# Side chain replacements in a minibinder against an AAA+ ATPase domain

The target is an AAA+ ATPase domain-containing protein. Its site is a mostly helical surface that mixes hydrophobic patches with charged side chains.

Target sequence: MELPMDQQLEGHDLVAQLVQSEQLSRMNEKTAYYLKLAKLRLPASIENIECNPARNLTKQQLATLAEGRYIQQGENVLITGATGCGKSYLACALGHQACMQGYKTTYLNMNRLIEKVTLSKLDGSYIKLLNHLERQTLIILDDFGLQNLGQEVRLTLLQLLEDRYGKKSIIVTSQLPAGKWYEYINDPTLADAILDRLTANAHRIELKGESLRRKKMKPNQ

Starting minibinder, 67 residues: SREAMFRSVLARFLVFLPASERRRARLYARGDRTDSDDTIAEIEDEFDADDAVFNQYVAALTYLMSN

The predicted pose of the binder on its target:
């Protein structure tokens, strides 16, 4: 004989509450762990980003990116603008948001990527490095365009972009306008291959105006 | 019966939850002690396996409570 309907519904409600509580606990644990592993350079938050015409950034653009559909679609984000205009802050804010949404995220500036490639070739761990990067749902590559690229870094970028195409996302920040990236890569064949994959269906943001970092460091003093 | 299956799945779920919590706690502790990318990848695979089992329980319970 089954329990009376009101006792079955009460029991089902308790199980549903248990499931919801456990799901929340697992998400909170995952978020904290992903934020730790991401090693974001800046403690950036979407809520602290100023959106106005002087910055060439609208609230709608920011809200659309913050929803994370670009990650679900494996689309890239290209953030350009002069030094100090807030590119790294925006990238790290989006990275923080991605972690909050449960996406494996890692931050690297170009110097760190070059160092990791060089060391991994010397100690025989290059394939392990590639596998680690491929597992990241979001990669933030900061300060693209400052350091000369060697052939191994060019090939690494191409491999990452190929492995991730249409599946996973990369955010790139650069003080160089995208039109200068072909020349910067300085290898016609690899530049074409890299840029075709990096810029396909990419979200492009060209920031202008004074850096949010400078404004925060000079409130009313 | 559906209610008997629900109780059977729920009983296993209730055993799984505290075991899962202990496994995850050990994985987080292991992750805190390492900078190895390989070790982190192994830990993430173990988290994913644990989540897969959890999601299977949730799907089964949801089905049995809905039908």
């Amino acid at each position: 004989m089954e329990l009376p309907m009101d006792q079955q519904l009460e029991g089902h409600d308790l199980v549903a509450q248990l499931v919801q509580s456990e799901q929340l606990s697992r998400m909170n644990e995952k978020t904290a762990y992903y934020l730790k592993l991401a090693k974001l350079r800046l403690p950036a938050s979407i809520e602290n980003i100023e959106c106005n015409p002087a910055r060439n950034l609208t609230k709608q653009q920011l809200a659309t990116l913050a929803e994370g559909r670009y990650i679900q679609q494996g689309e890239n984000v290209l953030i350009t603008g002069a030094t100090g205009c807030g590119k790294s802050y925006l990238a790290c804010a989006l990275g923080h948001q991605a972690c909050m949404q449960g996406y494996k995220t890692t931050y690297l500036n170009m110097n760190r990527l070059i160092e990791k490639v060089t060391l991994s070739k010397l100690d025989g761990s290059y394939i392990k490095l590639l596998n680690h990067l491929e597992r990241q749902t979001l990669i933030i590559l900061d300060d693209f365009g400052l350091q000369n690229l060697g052939q191994e870094v060019r090939l690494t970028l191409l491999q990452l972009l190929e492995d991730r195409y249409g599946k996973k996302s990369i955010i790139v920040t650069s003080q160089l306008p995208a039109g200068k990236w072909y020349e910067y890569i300085n290898d016609p064949t690899l530049a074409d291959a890299i840029l075709d994959r990096l810029t396909a269906n990419a979200h492009r943001i060209e920031l202008k105006g004074e850096s949010l970092r400078r404004k925060k460091m000079k409130p009313n003093q | 019966s559906r209610e008997a299956m629900f109780r059977s799945v729920l009983a296993r779920f209730l055993v799984f939850l505290p075991a899962s919590e202990r496994r995850r706690a050990r994985l987080y502790a292991r992750g805190d002690r390492t900078d190895s990318d390989d070790t982190i990848a192994e830990i993430e695979d173990e988290f994913d396996a644990d989540d897969a089992v959890f999601n299977q329980y949730v799907a089964a319970l949801t089905y049995l409570m809905s039908n």

The structures and binding outcomes here all come from computational prediction, not measurement. Each round makes replacements in the parent, meaning the best binder so far.

## Round 1: D38E, A41Y, E44D

Q: Any binding penalty from D38E, A41Y and E44D?

A: None is predicted, and no bonus either. On binder helix 2, Glu38 preserves the salt bridge to target Lys128. Tyr41 trades alanine's contact with target Arg135 for Lys128 and His132, while binder Asp37 loses His132. The shorter Asp44 keeps target Lys104 but releases Arg135. The parent stays.

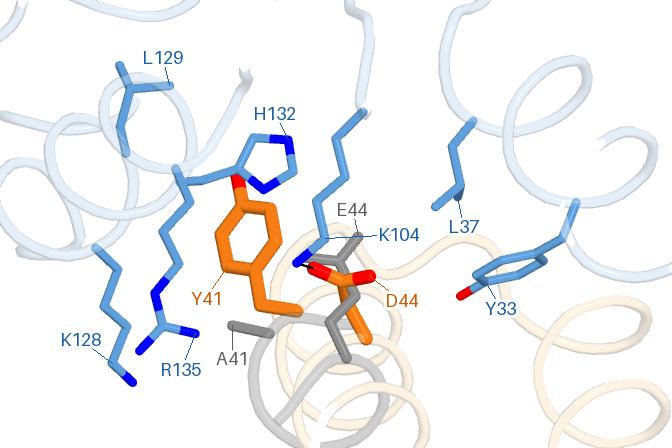
E44D and A41Y near target Lys104, Lys128, His132 and Arg135, with old side chains gray, new ones orange and target residues blue. In every panel, a dashed line is a polar contact in that particular model; the text follows the consensus of the predictions, so the two can differ.

## Round 2: E44D, F47L, D51Q

Q: Do E44D, F47L and D51Q reduce affinity for the target?

A: No, predicted affinity increases. Along binder helix 2, Asp44 keeps the salt bridge to target Lys104 but drops Arg135, Leu47 takes over phenylalanine's place against target Tyr33, and Gln51 turns a salt bridge with target Arg26 into a hydrogen bond. These contacts do not obviously explain the gain. This variant becomes the parent.

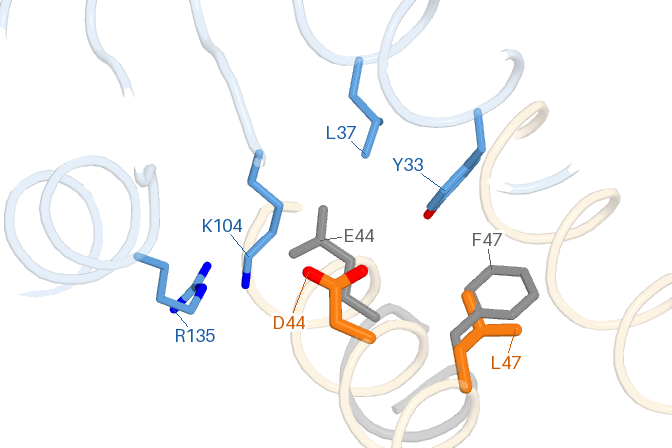
E44D and F47L beside target Tyr33, Leu37, Lys104 and Arg135.

## Round 3: D44P

Q: Stronger or weaker: which describes binding with D44P?

A: Far weaker in the prediction, which yields no reliable complex. Binder Asp44 pairs with target Lys104 from within helix 2. Proline removes that charge and lacks a backbone amide hydrogen, so it probably disrupts the helix too. The parent stays.

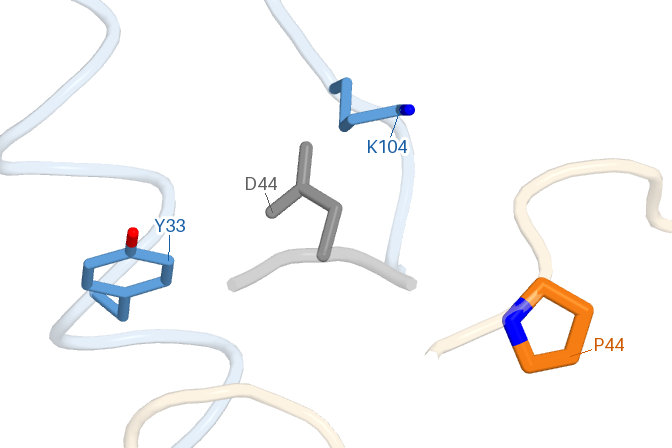
D44P overlaid on the parent's pose, near target Tyr33 and Lys104.

## Round 4: F16N

Q: Is F16N worth pursuing for binding?

A: Not for predicted binding, which is about unchanged. Phe16 on binder helix 1 only grazes target Arg26, and asparagine finds no lasting partner, suggesting a peripheral position. Phe16 remains.

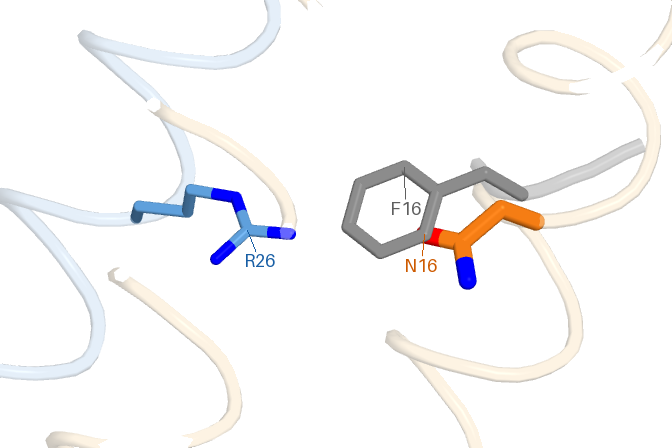
F16N near target Arg26.

## Round 5: Q51D

Q: Does binding rise after Q51D?

A: No, modelled binding stays flat. Restoring the binder's aspartate exchanges a hydrogen bond to target Arg26 for salt bridges with Arg26 and Lys30. Either polar side chain seems adequate, so the round 2 gain probably owes more to the other replacements. Gln51 remains.

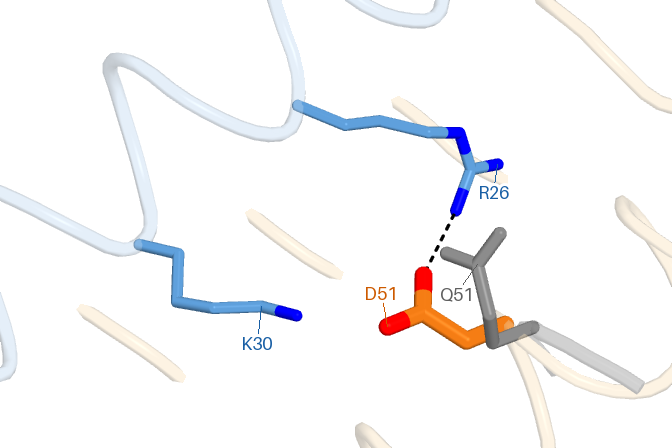
Q51D beside target Arg26 and Lys30.

## Round 6: D38E, A41W, F54K

Q: Do D38E, A41W and F54K carry a binding penalty?

A: Yes, a large predicted one, with no dependable docking. In the parent, Asp38 pairs with target Lys128, Ala41 meets target Arg135, and Phe54 lies across target Glu22, Gln23 and Arg26. Losing that ring or crowding in tryptophan could be responsible. The parent stays.

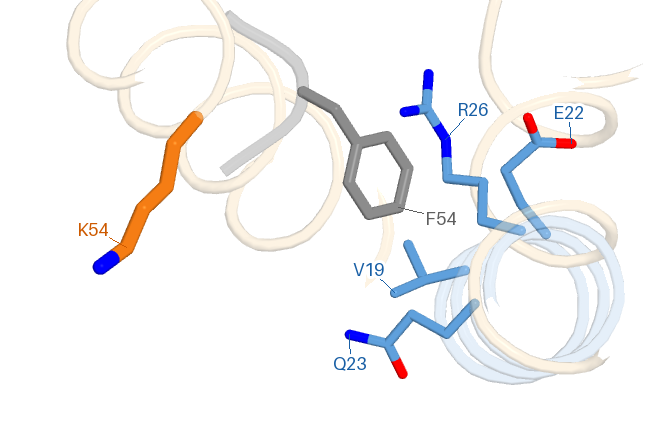
F54K overlaid on the parent's pose, near target Val19, Glu22, Gln23 and Arg26.

## Round 7: R24K, Y28M, I43W

Q: Do R24K, Y28M and I43W lower affinity?

A: Yes, computed affinity decreases. Arg24 on binder helix 1 bridges target Glu22 and Glu29, whereas lysine holds only Glu29. Met28 keeps target Tyr33 but loses Glu29. Trp43 reaches target Tyr33 and Leu37, while binder Ile40 loses that leucine. Arginine's broad charged head may matter, though its effect is not isolated. The parent stays.

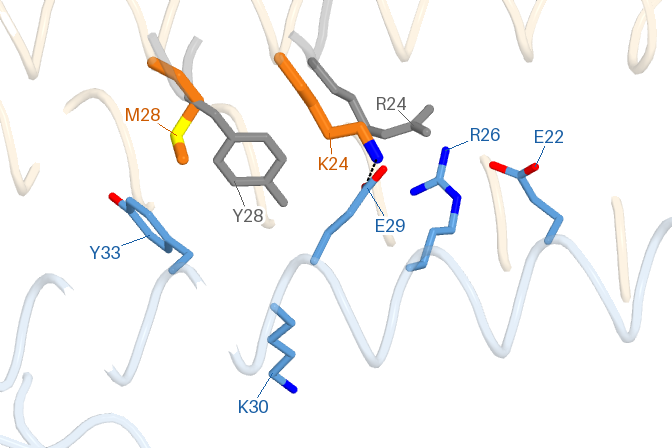
R24K and Y28M beside target Glu22, Arg26, Glu29 and Tyr33.

## Round 8: E3Y

Q: Is binding stronger or weaker with E3Y?

A: Neither; it is predicted to be about equal. Binder Glu3 skims target Gln8, while tyrosine rests against Met1, Glu2, Leu3 and Gln8. That end of the target may be too mobile to reward extra contact. Glu3 remains.

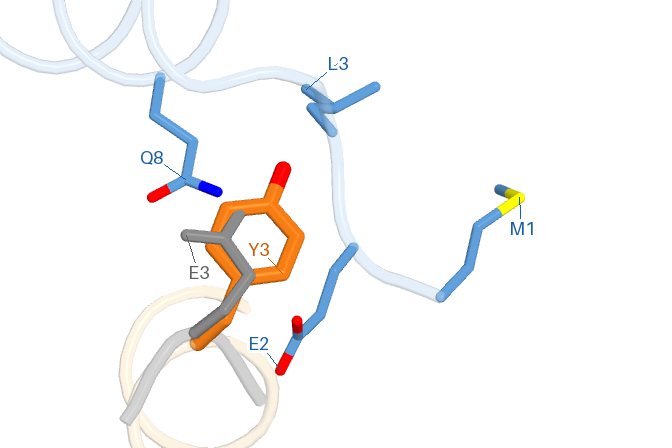
E3Y beside target Met1, Glu2, Leu3 and Gln8.

## Round 9: R7F, Y28D, L47W

Q: Are R7F, Y28D and L47W worth pursuing?

A: No, the variant is expected to bind worse. Binder Asp28 gains a salt bridge to target Lys36 but gives up tyrosine's contact with Glu29 and Tyr33. Trp47 also leaves target Tyr33, and binder position 7 stays marginal. Less cover for that ring is a plausible cost, even with binder Ile43 now against it. The parent stays.

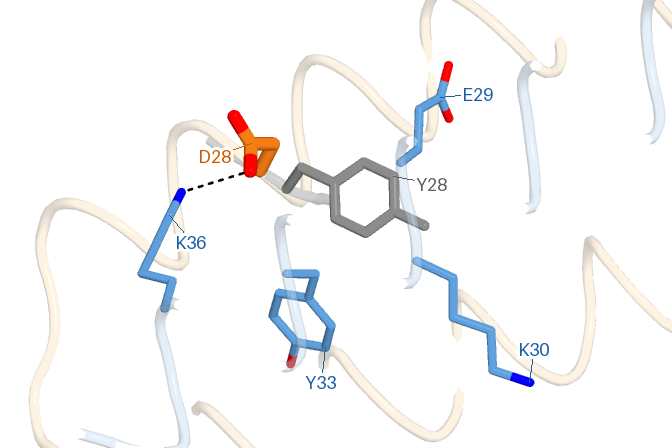
Y28D near target Glu29, Lys30, Tyr33 and Lys36.

## Round 10: D37Y

Q: Does binding go up after D37Y?

A: Yes, predicted binding rises. Asp37 on binder helix 2 touches only target His132. Tyrosine keeps that contact, settles against target Lys128 and Leu129, and hydrogen-bonds to Lys116. Its ring likely buries surface that aspartate cannot reach, while still offering a polar tip. This variant becomes the parent.

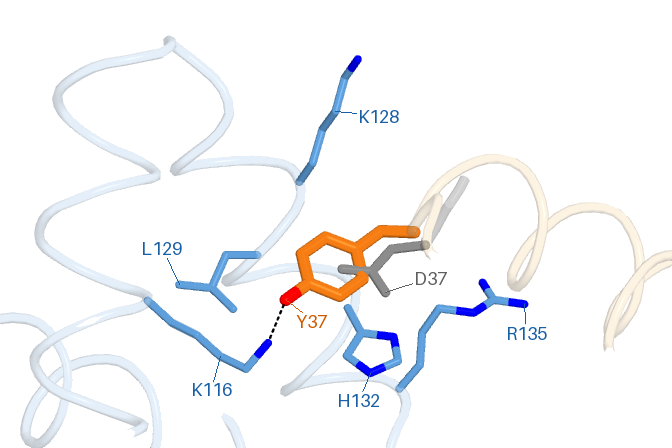
D37Y among target Lys116, Lys128, Leu129 and His132.

## Round 11: M65R

Q: Any binding penalty from M65R?

A: None is computed, nor any bonus. Met65, late in binder helix 2, leans on target His12 and Val15. Arginine keeps His12 and swaps Val15 for a salt bridge to target Asp13, apparently an even trade. Met65 remains.

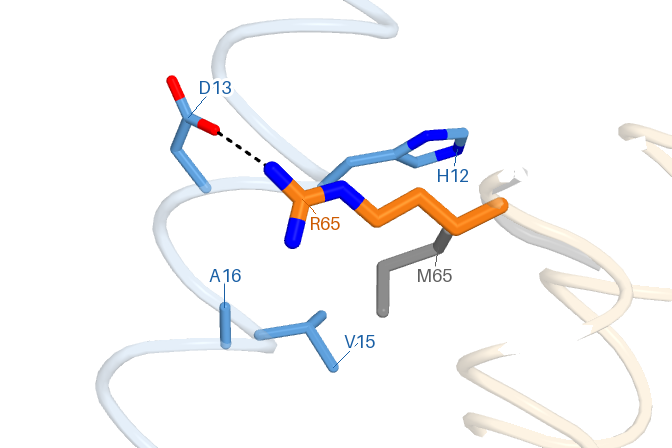
M65R beside target His12, Asp13 and Val15.

## Round 12: E3K, L14F, D48L

Q: Do E3K, L14F and D48L reduce affinity?

A: Yes, predicted affinity drops sharply, and the binder cannot be placed reliably. The parent's contacts hardly explain this: Glu3 touches target Glu2, Leu14 brushes target Leu18, and Asp48 has no consistent partner. Altered charge or helix packing might contribute. The parent stays.

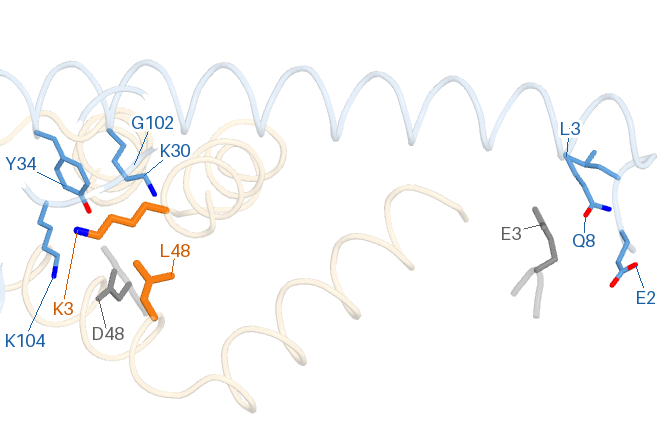
E3K and D48L overlaid on the parent's pose, near target Glu2, Gln8, Lys30 and Lys104.

## Round 13: Y37N

Q: Which word fits binding with Y37N, stronger or weaker?

A: Weaker, by prediction. Binder Asn37 retains target His132 but loses Lys116, Lys128 and Leu129. This resembles the earlier aspartate and suggests that tyrosine helps through its size and reach, beyond simply removing a charge. Tyr37 remains.

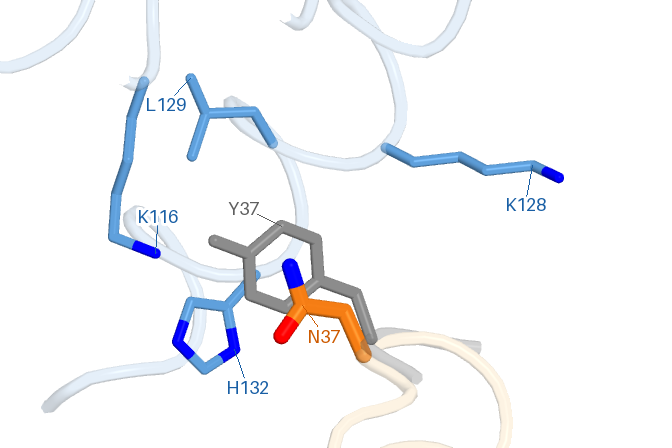
Y37N among target Lys116, Lys128, Leu129 and His132.

## Round 14: F6H

Q: Is F6H worth following up?

A: Not for binding, which is modelled as about the same. Phe6 on binder helix 1 sits against target His12 and Val15, and histidine holds neither steadily. Those contacts seem dispensable, perhaps because binder Leu10 and Met65 also cover this patch. Phe6 remains.

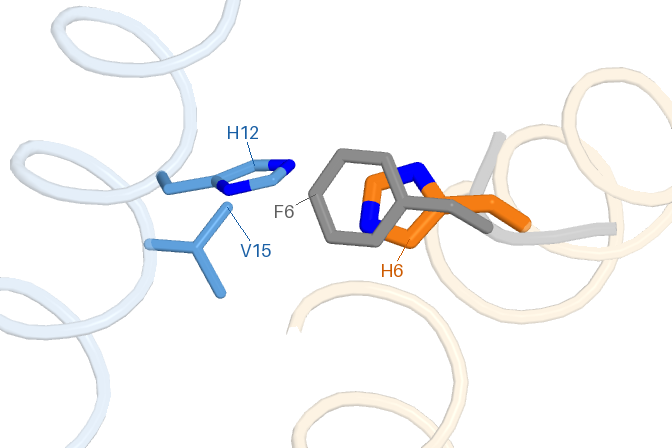
F6H near target His12 and Val15.

## Round 15: L17F, R24E, D48I

Q: Does binding rise after L17F, R24E and D48I?

A: No, predicted binding falls steeply. Binder Glu24 gains a salt bridge to target Arg26, but forfeits those to Glu22 and Glu29 and brings a like charge near Glu29. Phe17 loses leucine's close fit against target Leu18 and Glu22, while binder position 48 still has no stable contact. Charge reversal is a likely contributor. The parent stays.

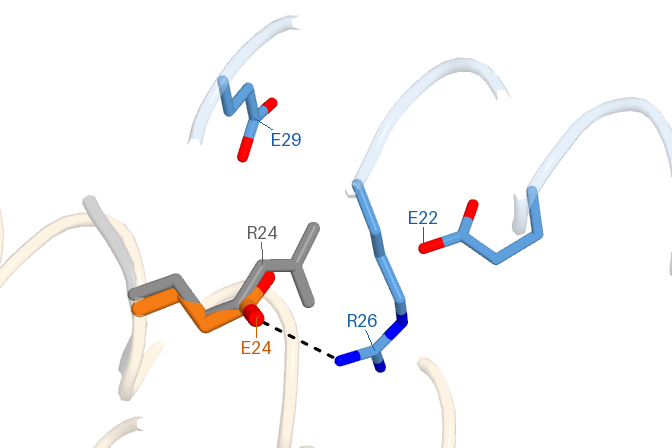
R24E beside target Glu22, Arg26 and Glu29.

## Round 16: D35E, Y37D, Q51R

Q: Is there a binding penalty from D35E, Y37D and Q51R?

A: Yes, a penalty is predicted. Of tyrosine's partners, binder Asp37 keeps only target His132. Arg51 abandons the hydrogen bond to target Arg26 and sits against the similarly positive Lys30. Both changes may hurt, whereas binder loop position 35 makes no lasting contact either way. The parent stays.

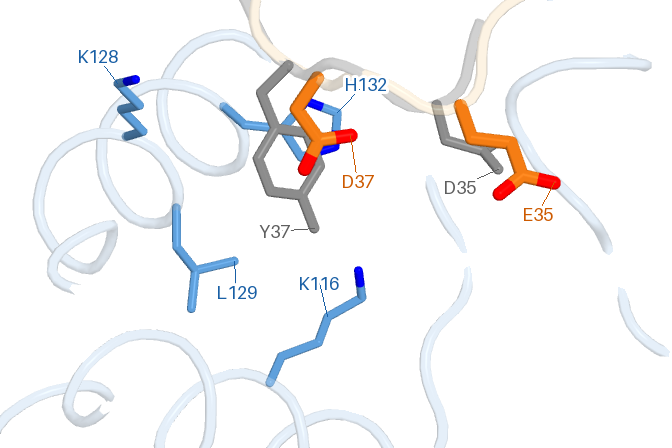
Y37D and D35E with target Lys116, Lys128, Leu129 and His132.

## Round 17: E3L

Q: Does E3L reduce the binder's affinity?

A: No, modelled affinity seems steady. Leucine touches target Glu2 just as glutamate does. Together with E3Y, this suggests that the start of binder helix 1 adds little. Glu3 remains.

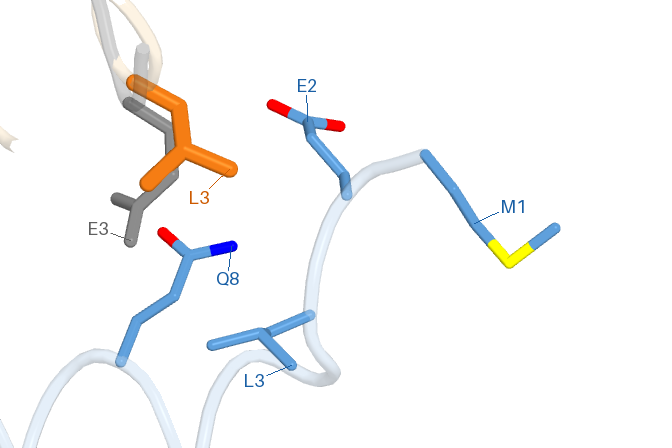
E3L near target Met1, Glu2, Leu3 and Gln8.

## Round 18: D38L, A41Q, Q51Y

Q: Stronger or weaker with D38L, A41Q and Q51Y?

A: Much weaker in the prediction, with no trustworthy bound arrangement. Leucine cannot reproduce binder Asp38's salt bridge to target Lys128, and larger residues replace Ala41 beside target Arg135 and Gln51 beside target Arg26. Lost pairing and crowding are both possible causes. The parent stays.

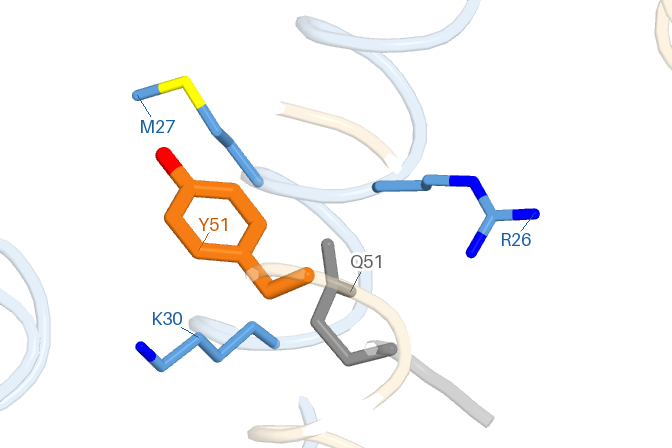
Q51Y overlaid on the parent's pose, near target Arg26, Met27 and Lys30.

## What this target wants from a binder

The best design is the round 10 variant, carrying D37Y, E44D, F47L and D51Q. It is predicted to bind far better than the start, with a confidently modelled interface.

Final sequence: SREAMFRSVLARFLVFLPASERRRARLYARGDRTDSYDTIAEIDDELDADQAVFNQYVAALTYLMSN

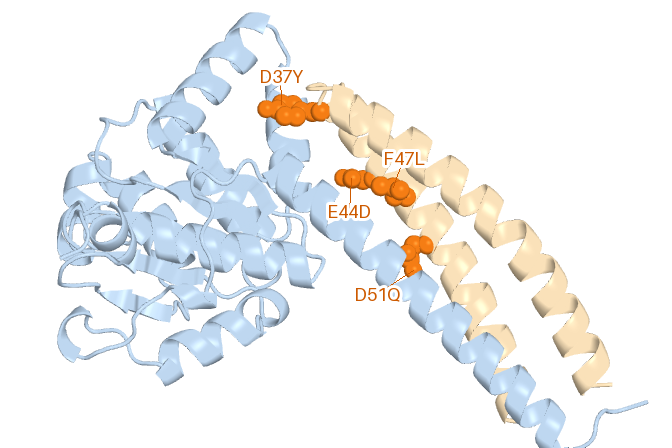
The final complex, with the target pale blue, the binder pale orange and side chains that differ from the start as orange spheres.

The predictions most clearly favor tyrosine at binder position 37, reaching target Lys116, Lys128, Leu129 and His132. Combined replacements suggest, less firmly, keeping Arg24 between target Glu22 and Glu29, Tyr28 and Leu47 against target Tyr33, and Leu17 and Phe54 beside target Glu22.

In the model, acidic binder residues 38, 44, 45 and 50 pair with target Lys128, Lys104, Arg135 and Arg26 respectively, and binder position 51 accepts glutamine or aspartate. The binder's hydrophobic Leu10, Phe13 and Val58 cover target Val15, Leu18 and Val19, though no round tests them.

The predictions disfavor proline at binder position 44 and short polar residues at 37. With the caveat that they accompany other replacements, an acid at 24 and positive charges at 51 or 54 also fare poorly. Extra contact with the target's N-terminus brings no predicted gain.